Researcher: The target is a response regulator from Bacillaceae, possibly just one domain of it: MGTILIVDDSLFIRMKIAEIVQRAGYEVVGFGANGQEAIDLFNQLKPDLTLLDITMPIKDGLTALKEIKQKDVNAKVIMISAMAQDMVISQSIENGAIDFIEKPIRDLKILKVLGRVFSTNISN

The starting design is a 92-residue minibinder: SNFLFLFLRKLYLKFKDEDNKLGKLVKDLIARFEKLEKFVEKKAKNGNSPYGDDDDDDDDDEEFEFEYDREAKEFDKKFEEFLEEIKKKKKQ

Predicted structure:
Amino acid sequence: MGTILIVDDSLFIRMKIAEIVQRAGYEVVGFGANGQEAIDLFNQLKPDLTLLDITMPIKDGLTALKEIKQKDVNAKVIMISAMAQDMVISQSIENGAIDFIEKPIRDLKILKVLGRVFSTNISN
Amino acid sequence: SNFLFLFLRKLYLKFKDEDNKLGKLVKDLIARFEKLEKFVEKKAKNGNSPYGDDDDDDDDDEEFEFEYDREAKEFDKKFEEFLEEIKKKKKQ
């Protein structure tokens, strides 16, 4: 069973993602509300996957992504963001994210990506 | 529907008759949740249309996606107001 850390500065968004992934059988091991919490919780919990927002107070998600990947080159991070311009997507991948998901969050899209990450085949 | 909607409906039934302010806040939270679900429905419908381009909305609409984030933060603000009002009532 895969373990997931969810980081987004919105309670509504964190709860929405958590419902989707828990219903599919994944374990949510933590919630963060900013980029510094993403780093701290990643180091503490060592999740199999981190779902990370970009626009957050204190420390943004692209900065947090870089720091997480600096500490653990094998860290699996997927960005989930309303900032879905091609340049932002390209920067996310260049900084080590393994995928990018646009908001608003759609159940099937996130579950298909998670199935690929955890080697679970999800049919349409 | 999802866990958050069922939770909010349960709160509404609990508070609708005891305190107009608490009932009003929960009713507003439910309305905001429904608005947020409409963003998800609109994106899914427009992104999966097989019949050509009857709608001009696509996945790259920045105003739509920023509006979703803004509405989510407004929901968060109202939920915090609800929690603060609960604290005030418990001090009685």

Where do they meet?

Modeller: Every structure and binding effect here is a computational prediction, with no laboratory measurement behind it. The site combines a helical patch, including the target's Leu11, Phe12, Ile13, Lys16 and Glu19, with loops carrying Asp9, Ser10, Ala82, Gln85 and Lys103 through Arg106. The binder approaches with its N-terminus and three helices. Each variant is built on the reference, the best design so far, and compared with it.

Researcher: What do N2S, V40A, F64V and K91G do to binding?

Modeller: They strengthen predicted binding, and this variant becomes the reference. Near the binder's N-terminus, Ser2 hydrogen-bonds to the target's Glu19, which Asn2 only rested against. A hydroxyl suits that carboxylate. Ala40 grazes the target, Val64 gives up the contact with target Pro104, and position 91 stays off the interface. Binder Tyr68 also gains target Ile105, while Asn48 loses a hydrogen bond to target Arg106. No single mutation can take the credit.

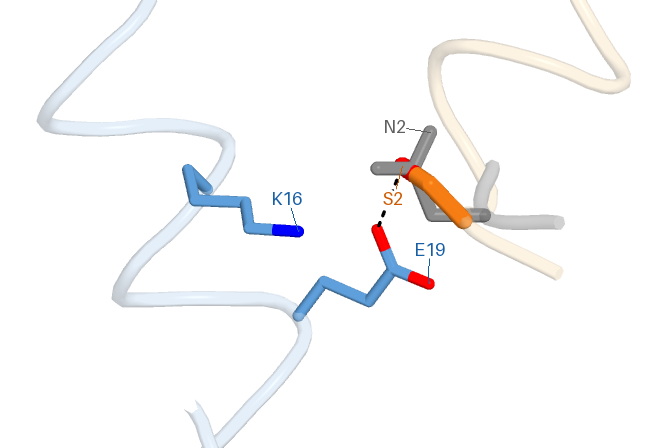
N2S near target Lys16 and Glu19, with the old side chain gray, the new one orange and target residues blue. Here and below, any dashes link polar atoms that lie close in one sampled model; only those that persist from model to model count as bonds in the text.

Researcher: Does a variant with F3V, F39Y, E65Q and D76E retain, exceed or fall short of the reference's binding?

Modeller: It falls far short in the prediction, with no reliable placement on the target. In the reference, Asp76 on the binder's third helix hydrogen-bonds to target Ser10 and the backbone of Leu11 and Phe12. Exposed backbone amides at a helix start suit a carboxylate, and glutamate's extra carbon may misplace it. The binder's Phe3, Phe39 and Glu65 also make contacts, so the cause is uncertain.

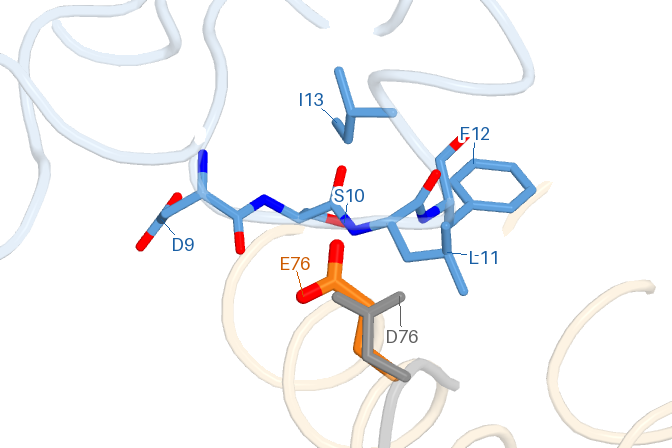
D76E laid onto the reference pose, near target Ser10, Leu11 and Phe12.

Researcher: How does L36F, E62R, E65R and F75V stack up against the reference?

Modeller: Behind it on predicted binding. The binder's Arg65 replaces a glutamate close to target Glu102, packs there and hydrogen-bonds to Ala82's backbone, which looks favorable. Arg62 still only brushes target Gln85. However, binder position 36 shifts from target Phe12 to Ile13, Ala72 loses Phe12, and Val75 covers it with a smaller side chain. Binder Ser1 also loses its bond to target Arg23. Poorer enclosure of Phe12 may outweigh the gains.

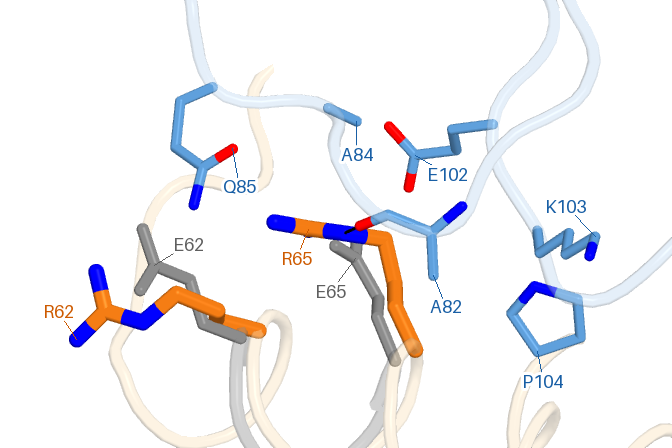
E65R and E62R near target Ala82, Gln85 and Glu102.

Researcher: Suppose someone swaps in L4M, E37Y, K43L and F79E. Is that an upgrade?

Modeller: No, a large predicted downgrade, and the binding mode becomes uncertain. The mutations remove two salt bridges, binder Glu37 to target Lys16 and binder Lys43 to target Glu102. They also put a charge where Phe79 covered target Leu11, plausibly a costly mismatch. Methionine is a milder replacement for Leu4, which lay against target Phe12 and Met15.

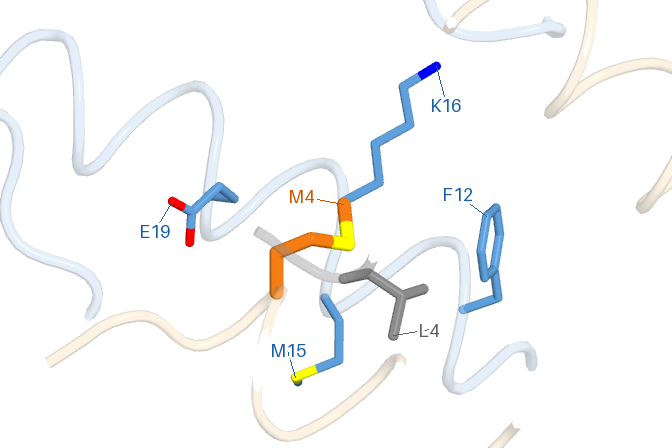
L4M near target Phe12 and Met15.

Researcher: What happens to binding with S1L, Y68Q, A72G and F75T?

Modeller: It is predicted to weaken sharply, leaving no trustworthy complex. The binder's Tyr68 spanned target Ile13, Lys103, Pro104 and Ile105, while Ala72 and Phe75 sat against target Phe12. All three replacements strip nonpolar surface from the third helix, and glycine may loosen it too. Ser1 bonded to target Arg23 through its backbone, so its replacement is a less obvious suspect.

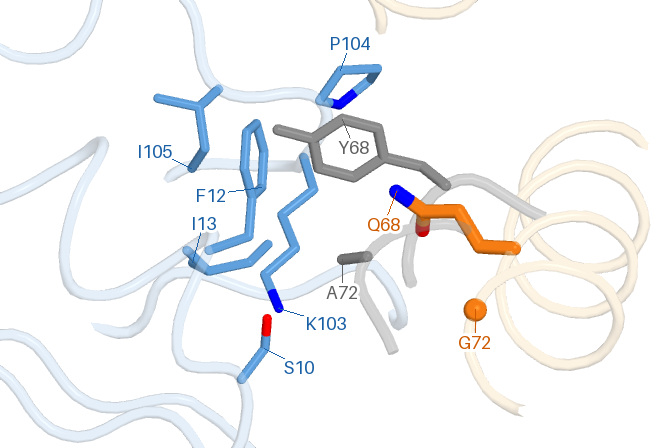
Y68Q and A72G laid onto the reference pose, near target Phe12, Ile13 and Pro104.

Researcher: With F33Y, E62L and K89I, is the reference's binding retained, exceeded or missed?

Modeller: Missed; the variant is predicted to bind less well. The binder's Tyr33 keeps the contact with target Phe12, Leu62 settles more fully against target Gln85, and position 89 remains off the interface. Packing on target Glu19 passes from binder Phe3 to Ser2. The added hydroxyl might be unwelcome beside Phe12, but the contacts don't really explain the drop.

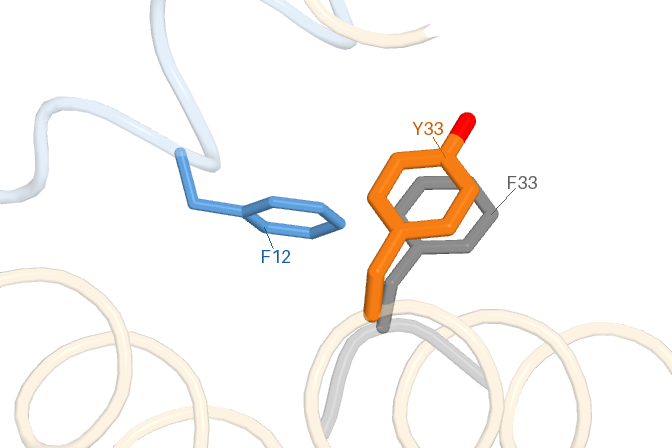
F33Y beside target Phe12.

Researcher: Where does L4H, E37Q, F39K and K43N stand against the reference?

Modeller: Far behind, with the prediction unable to settle on a pose. Polar histidine replaces the binder's Leu4 against target Phe12 and Met15, and charged lysine replaces Phe39 against target Pro104. Both seem poor partners for nonpolar surfaces. The neutral amides at 37 and 43 also cannot keep the salt bridges to target Lys16 and Glu102.

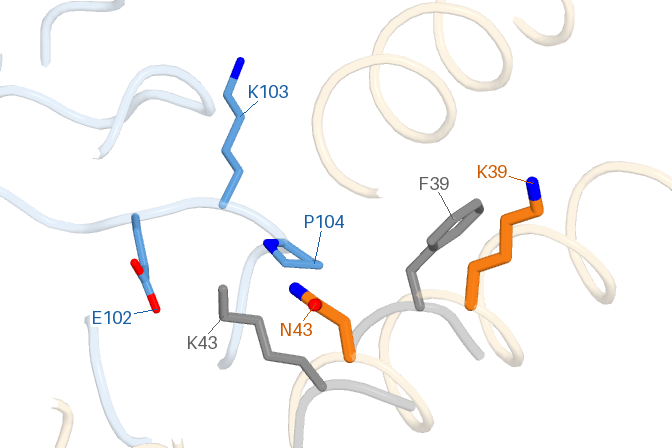
K43N and F39K laid onto the reference pose, near target Glu102 and Pro104.

Researcher: Would G47E, E62L and I86K be an upgrade?

Modeller: No, a steep predicted downgrade, with no dependable docking. The contacts offer little explanation: the binder's Gly47 and Ile86 have no lasting target partners, and Glu62 only skims target Gln85. Leu62 was compatible with a bound pose earlier, so I suspect the binder's own fold. Its loop may need glycine's flexibility, or its third helix may need the hydrophobic Ile86.

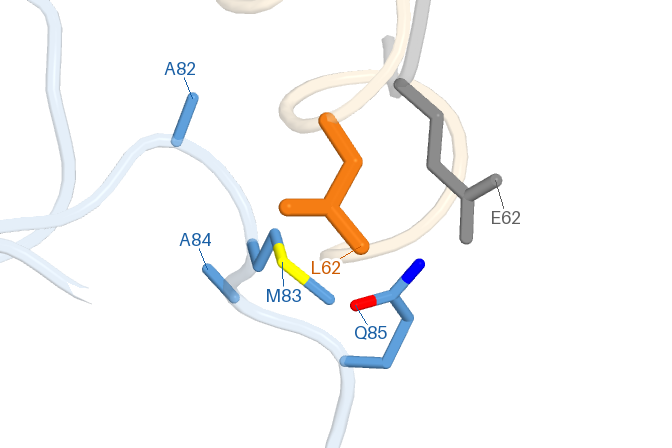
E62L laid onto the reference pose, near target Ala84 and Gln85.

Researcher: What do S1T, F33Y, Y68P and A72F do to binding?

Modeller: They greatly weaken it in the prediction, and no clear interface emerges. Proline removes the binder's broadly contacting Tyr68 ring and tends to break a helix. Phenylalanine may overcrowd the space where Ala72 meets target Phe12 and Ile13. Thr1 is a conservative change, and Tyr33 has previously kept its contact, so positions 68 and 72 are likelier causes.

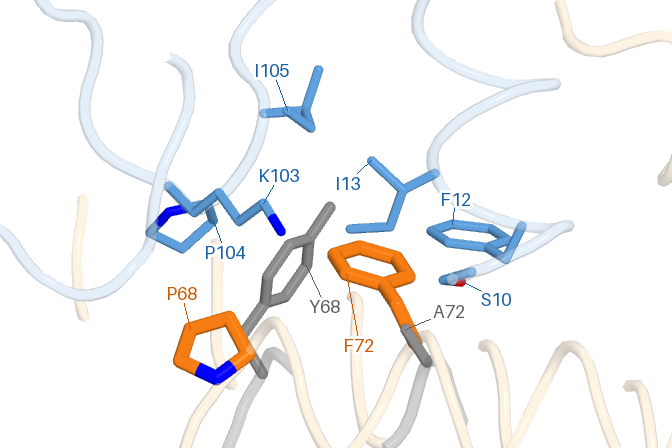
Y68P and A72F laid onto the reference pose, near target Phe12, Ile13 and Pro104.

Researcher: Does S1D, E65G and F66L retain, exceed or fall short of the reference?

Modeller: It exceeds it in predicted binding and becomes the new reference. The binder's Asp1 keeps the backbone hydrogen bond to target Arg23 and adds a complementary charge nearby. Gly65 removes the acid close to target Glu102, and Leu66 leaves target Met83, only brushing Ala82. Binder Val64 now reaches target Pro104. Less repulsion and bulk may help, though the glutamine and arginine variants also removed that acid and fared worse alongside their other mutations.

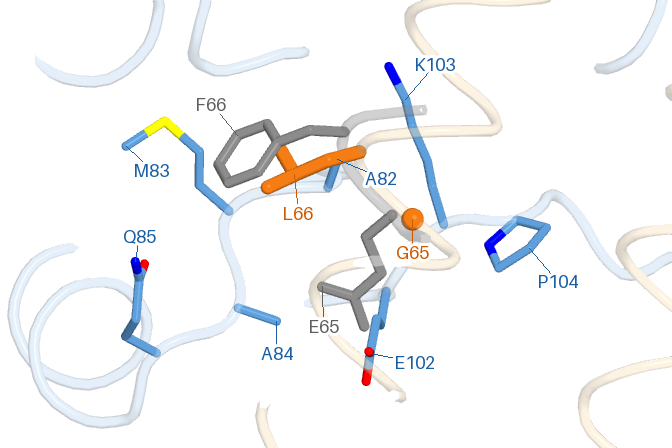
E65G and F66L near target Ala82, Met83 and Glu102.

Researcher: How does F33M, E37A, E62G and F79M compare?

Modeller: It is predicted to trail the reference. The binder's Ala37 loses the salt bridge to target Lys16, and Gly62 loses the hydrogen bond and packing that Glu62 now makes with target Gln85. Met33 still meets target Phe12, but Met79 hardly reaches Leu11, which phenylalanine covered. Binder Ser2 also lets go of target Glu19. These losses probably add up.

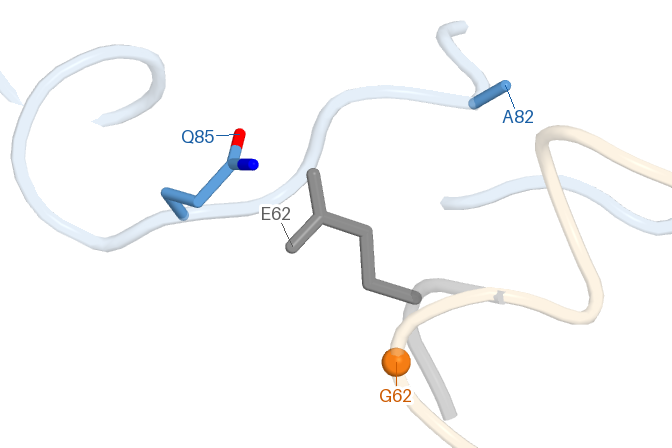
E62G near target Ala82 and Gln85.

Researcher: Suppose we take S2Y, F39L, E62Q and D76G. An upgrade?

Modeller: No, a major predicted downgrade, without a credible bound arrangement. Glycine erases the binder's Asp76 carboxylate, which anchored target Ser10 through Phe12. Both lengthening and removing that side chain now accompany large drops, suggesting its exact reach matters. Still, the variant also replaces Ser2 at target Glu19, Phe39 at Pro104 and Glu62 at Gln85.

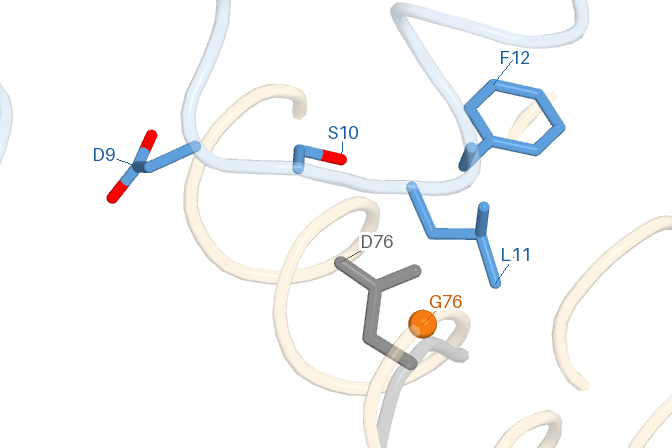
D76G near target Ser10, Leu11 and Phe12.

Researcher: What is the effect of E37L, E62I, L66F and Y68V?

Modeller: Predicted binding is much weaker, and the pose is unresolved. Valine is hydrophobic, but probably too short to bridge target Ile13 and Pro104 as the binder's Tyr68 does. Leu37 cannot pair with target Lys16, and Ile62 cannot keep the side-chain hydrogen bond to Gln85. Phe66 merely restores a residue from earlier references.

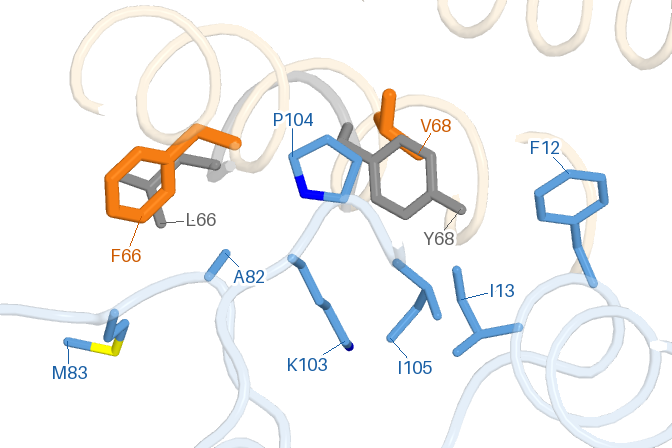
Y68V and L66F near target Ile13, Ala82 and Pro104.

Researcher: Do F33W, E37D, Y68D and D69W match, exceed or fall short of the reference?

Modeller: They fall well short, with no convincing complex predicted. Asp68 puts a charge against the largely nonpolar patch that tyrosine covered, and Trp69 abolishes the binder's salt bridge to target Lys103. On the second helix, Trp33 may crowd target Phe12, while Asp37 keeps its charge but may not reach Lys16.

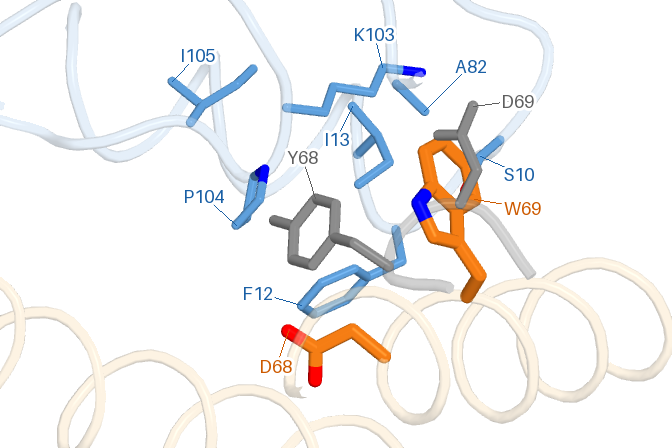
D69W and Y68D near target Ile13, Lys103 and Pro104.

Researcher: How does F39L, K43E, E62L and E71N stack up?

Modeller: Ahead on predicted binding, so it becomes the reference. The binder's Lys43 paired with target Glu102 but sat near the positive Arg106; Glu43 contacts neither steadily. Leu39 only grazes target Pro104 and Arg106, and binder Ala40 gains a backbone hydrogen bond to Arg106. Leu62 packs against target Gln85, and position 71 stays clear.

Better accommodation of Arg106 may explain the gain. Yet F39L, E62L and other losses of Lys43 all appeared in poorer variants, so the result belongs to the combination.

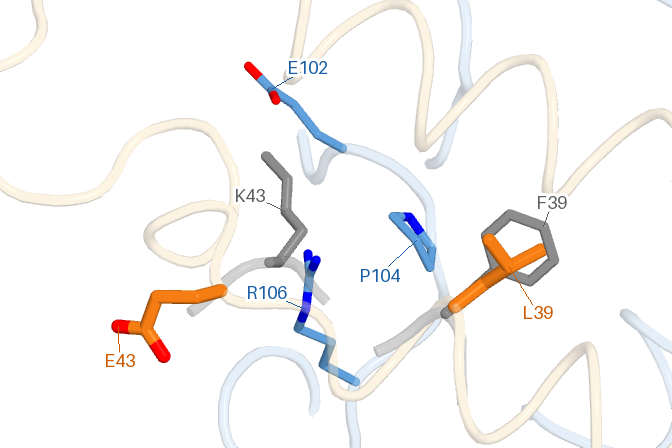
K43E and F39L near target Glu102, Pro104 and Arg106.

Researcher: Would swapping in K42M, L62I, D69E and F79D improve binding?

Modeller: No, the prediction is far worse and cannot place the binder reliably. Asp79 brings a charge to target Leu11 in place of an aromatic ring, echoing the glutamate tried there. Glu69 keeps the charge that pairs with target Lys103, but its length may spoil the fit beside Ala82. Ile62 changes the shape facing target Gln85, while binder Lys42 had no steady target partner.

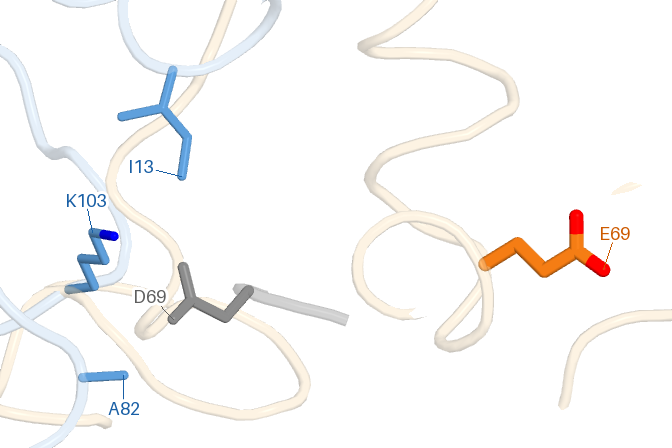
D69E laid onto the reference pose, near target Ala82 and Lys103.

Researcher: What do D1Q, F3Y, L4A and D69R do to binding?

Modeller: They weaken predicted binding severely, leaving the pose in doubt. Arg69 turns the binder's salt bridge with target Lys103 into a likely repulsion, and Ala4 removes most of the side chain covering target Phe12 and Met15. Gln1 and Tyr3 could in principle keep their backbone bonds to target Arg23 and Glu19, making them weaker suspects.

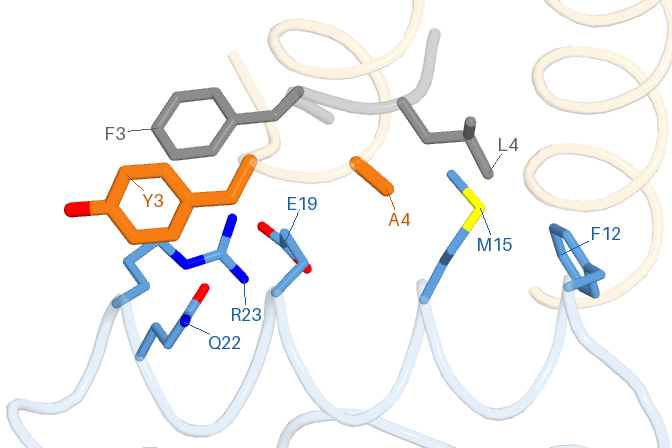
F3Y and L4A near target Phe12, Met15, Glu19 and Arg23.

Researcher: Which design comes out best overall?

Modeller: The one carrying S1D, N2S, F39L, V40A, K43E, E62L, F64V, E65G, F66L, E71N and K91G. It is predicted to bind far better than the start, with a confidently modelled interface: DSFLFLFLRKLYLKFKDEDNKLGKLVKDLIARFEKLEKLAEKEAKNGNSPYGDDDDDDDDDLEVGLEYDRNAKEFDKKFEEFLEEIKKKKGQ

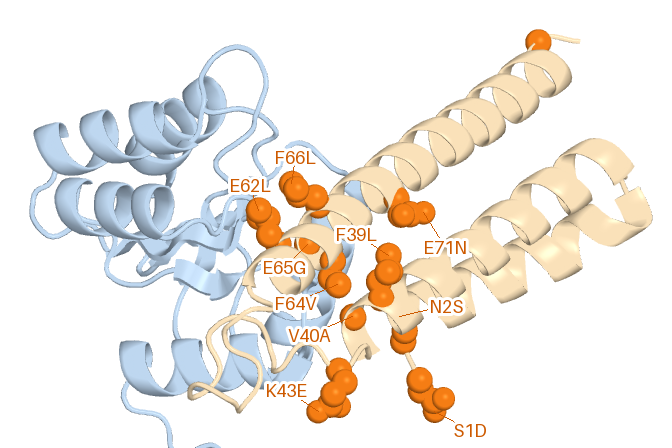
The final complex, with the target pale blue, the binder pale orange and side chains that differ from the start as orange spheres.

Researcher: What does this target want from a binder?

Modeller: The predictions favor a hydrophobic enclosure for target Phe12, built from binder Leu4, Phe33, Leu36, Ala72 and Phe75. They favor Phe79 over target Leu11 and a large aromatic, Tyr68, across target Ile13, Pro104 and Ile105. Around these, binder Asp76 meets target Ser10 and the adjoining backbone, while binder Glu37, Asp69 and Lys73 pair with target Lys16, Lys103 and Asp9. The binder's N-terminus hydrogen-bonds to target Glu19 and Arg23.

Gains come at the rim, often with smaller side chains, as at binder positions 39, 40 and 64 through 66. The predictions disfavor charges at 68 or 79, polar or shrunken residues around target Phe12, bulk at 72, and replacing Asp69 or Asp76, even with glutamate. Because mutations always arrive in groups, each of these preferences is an inference.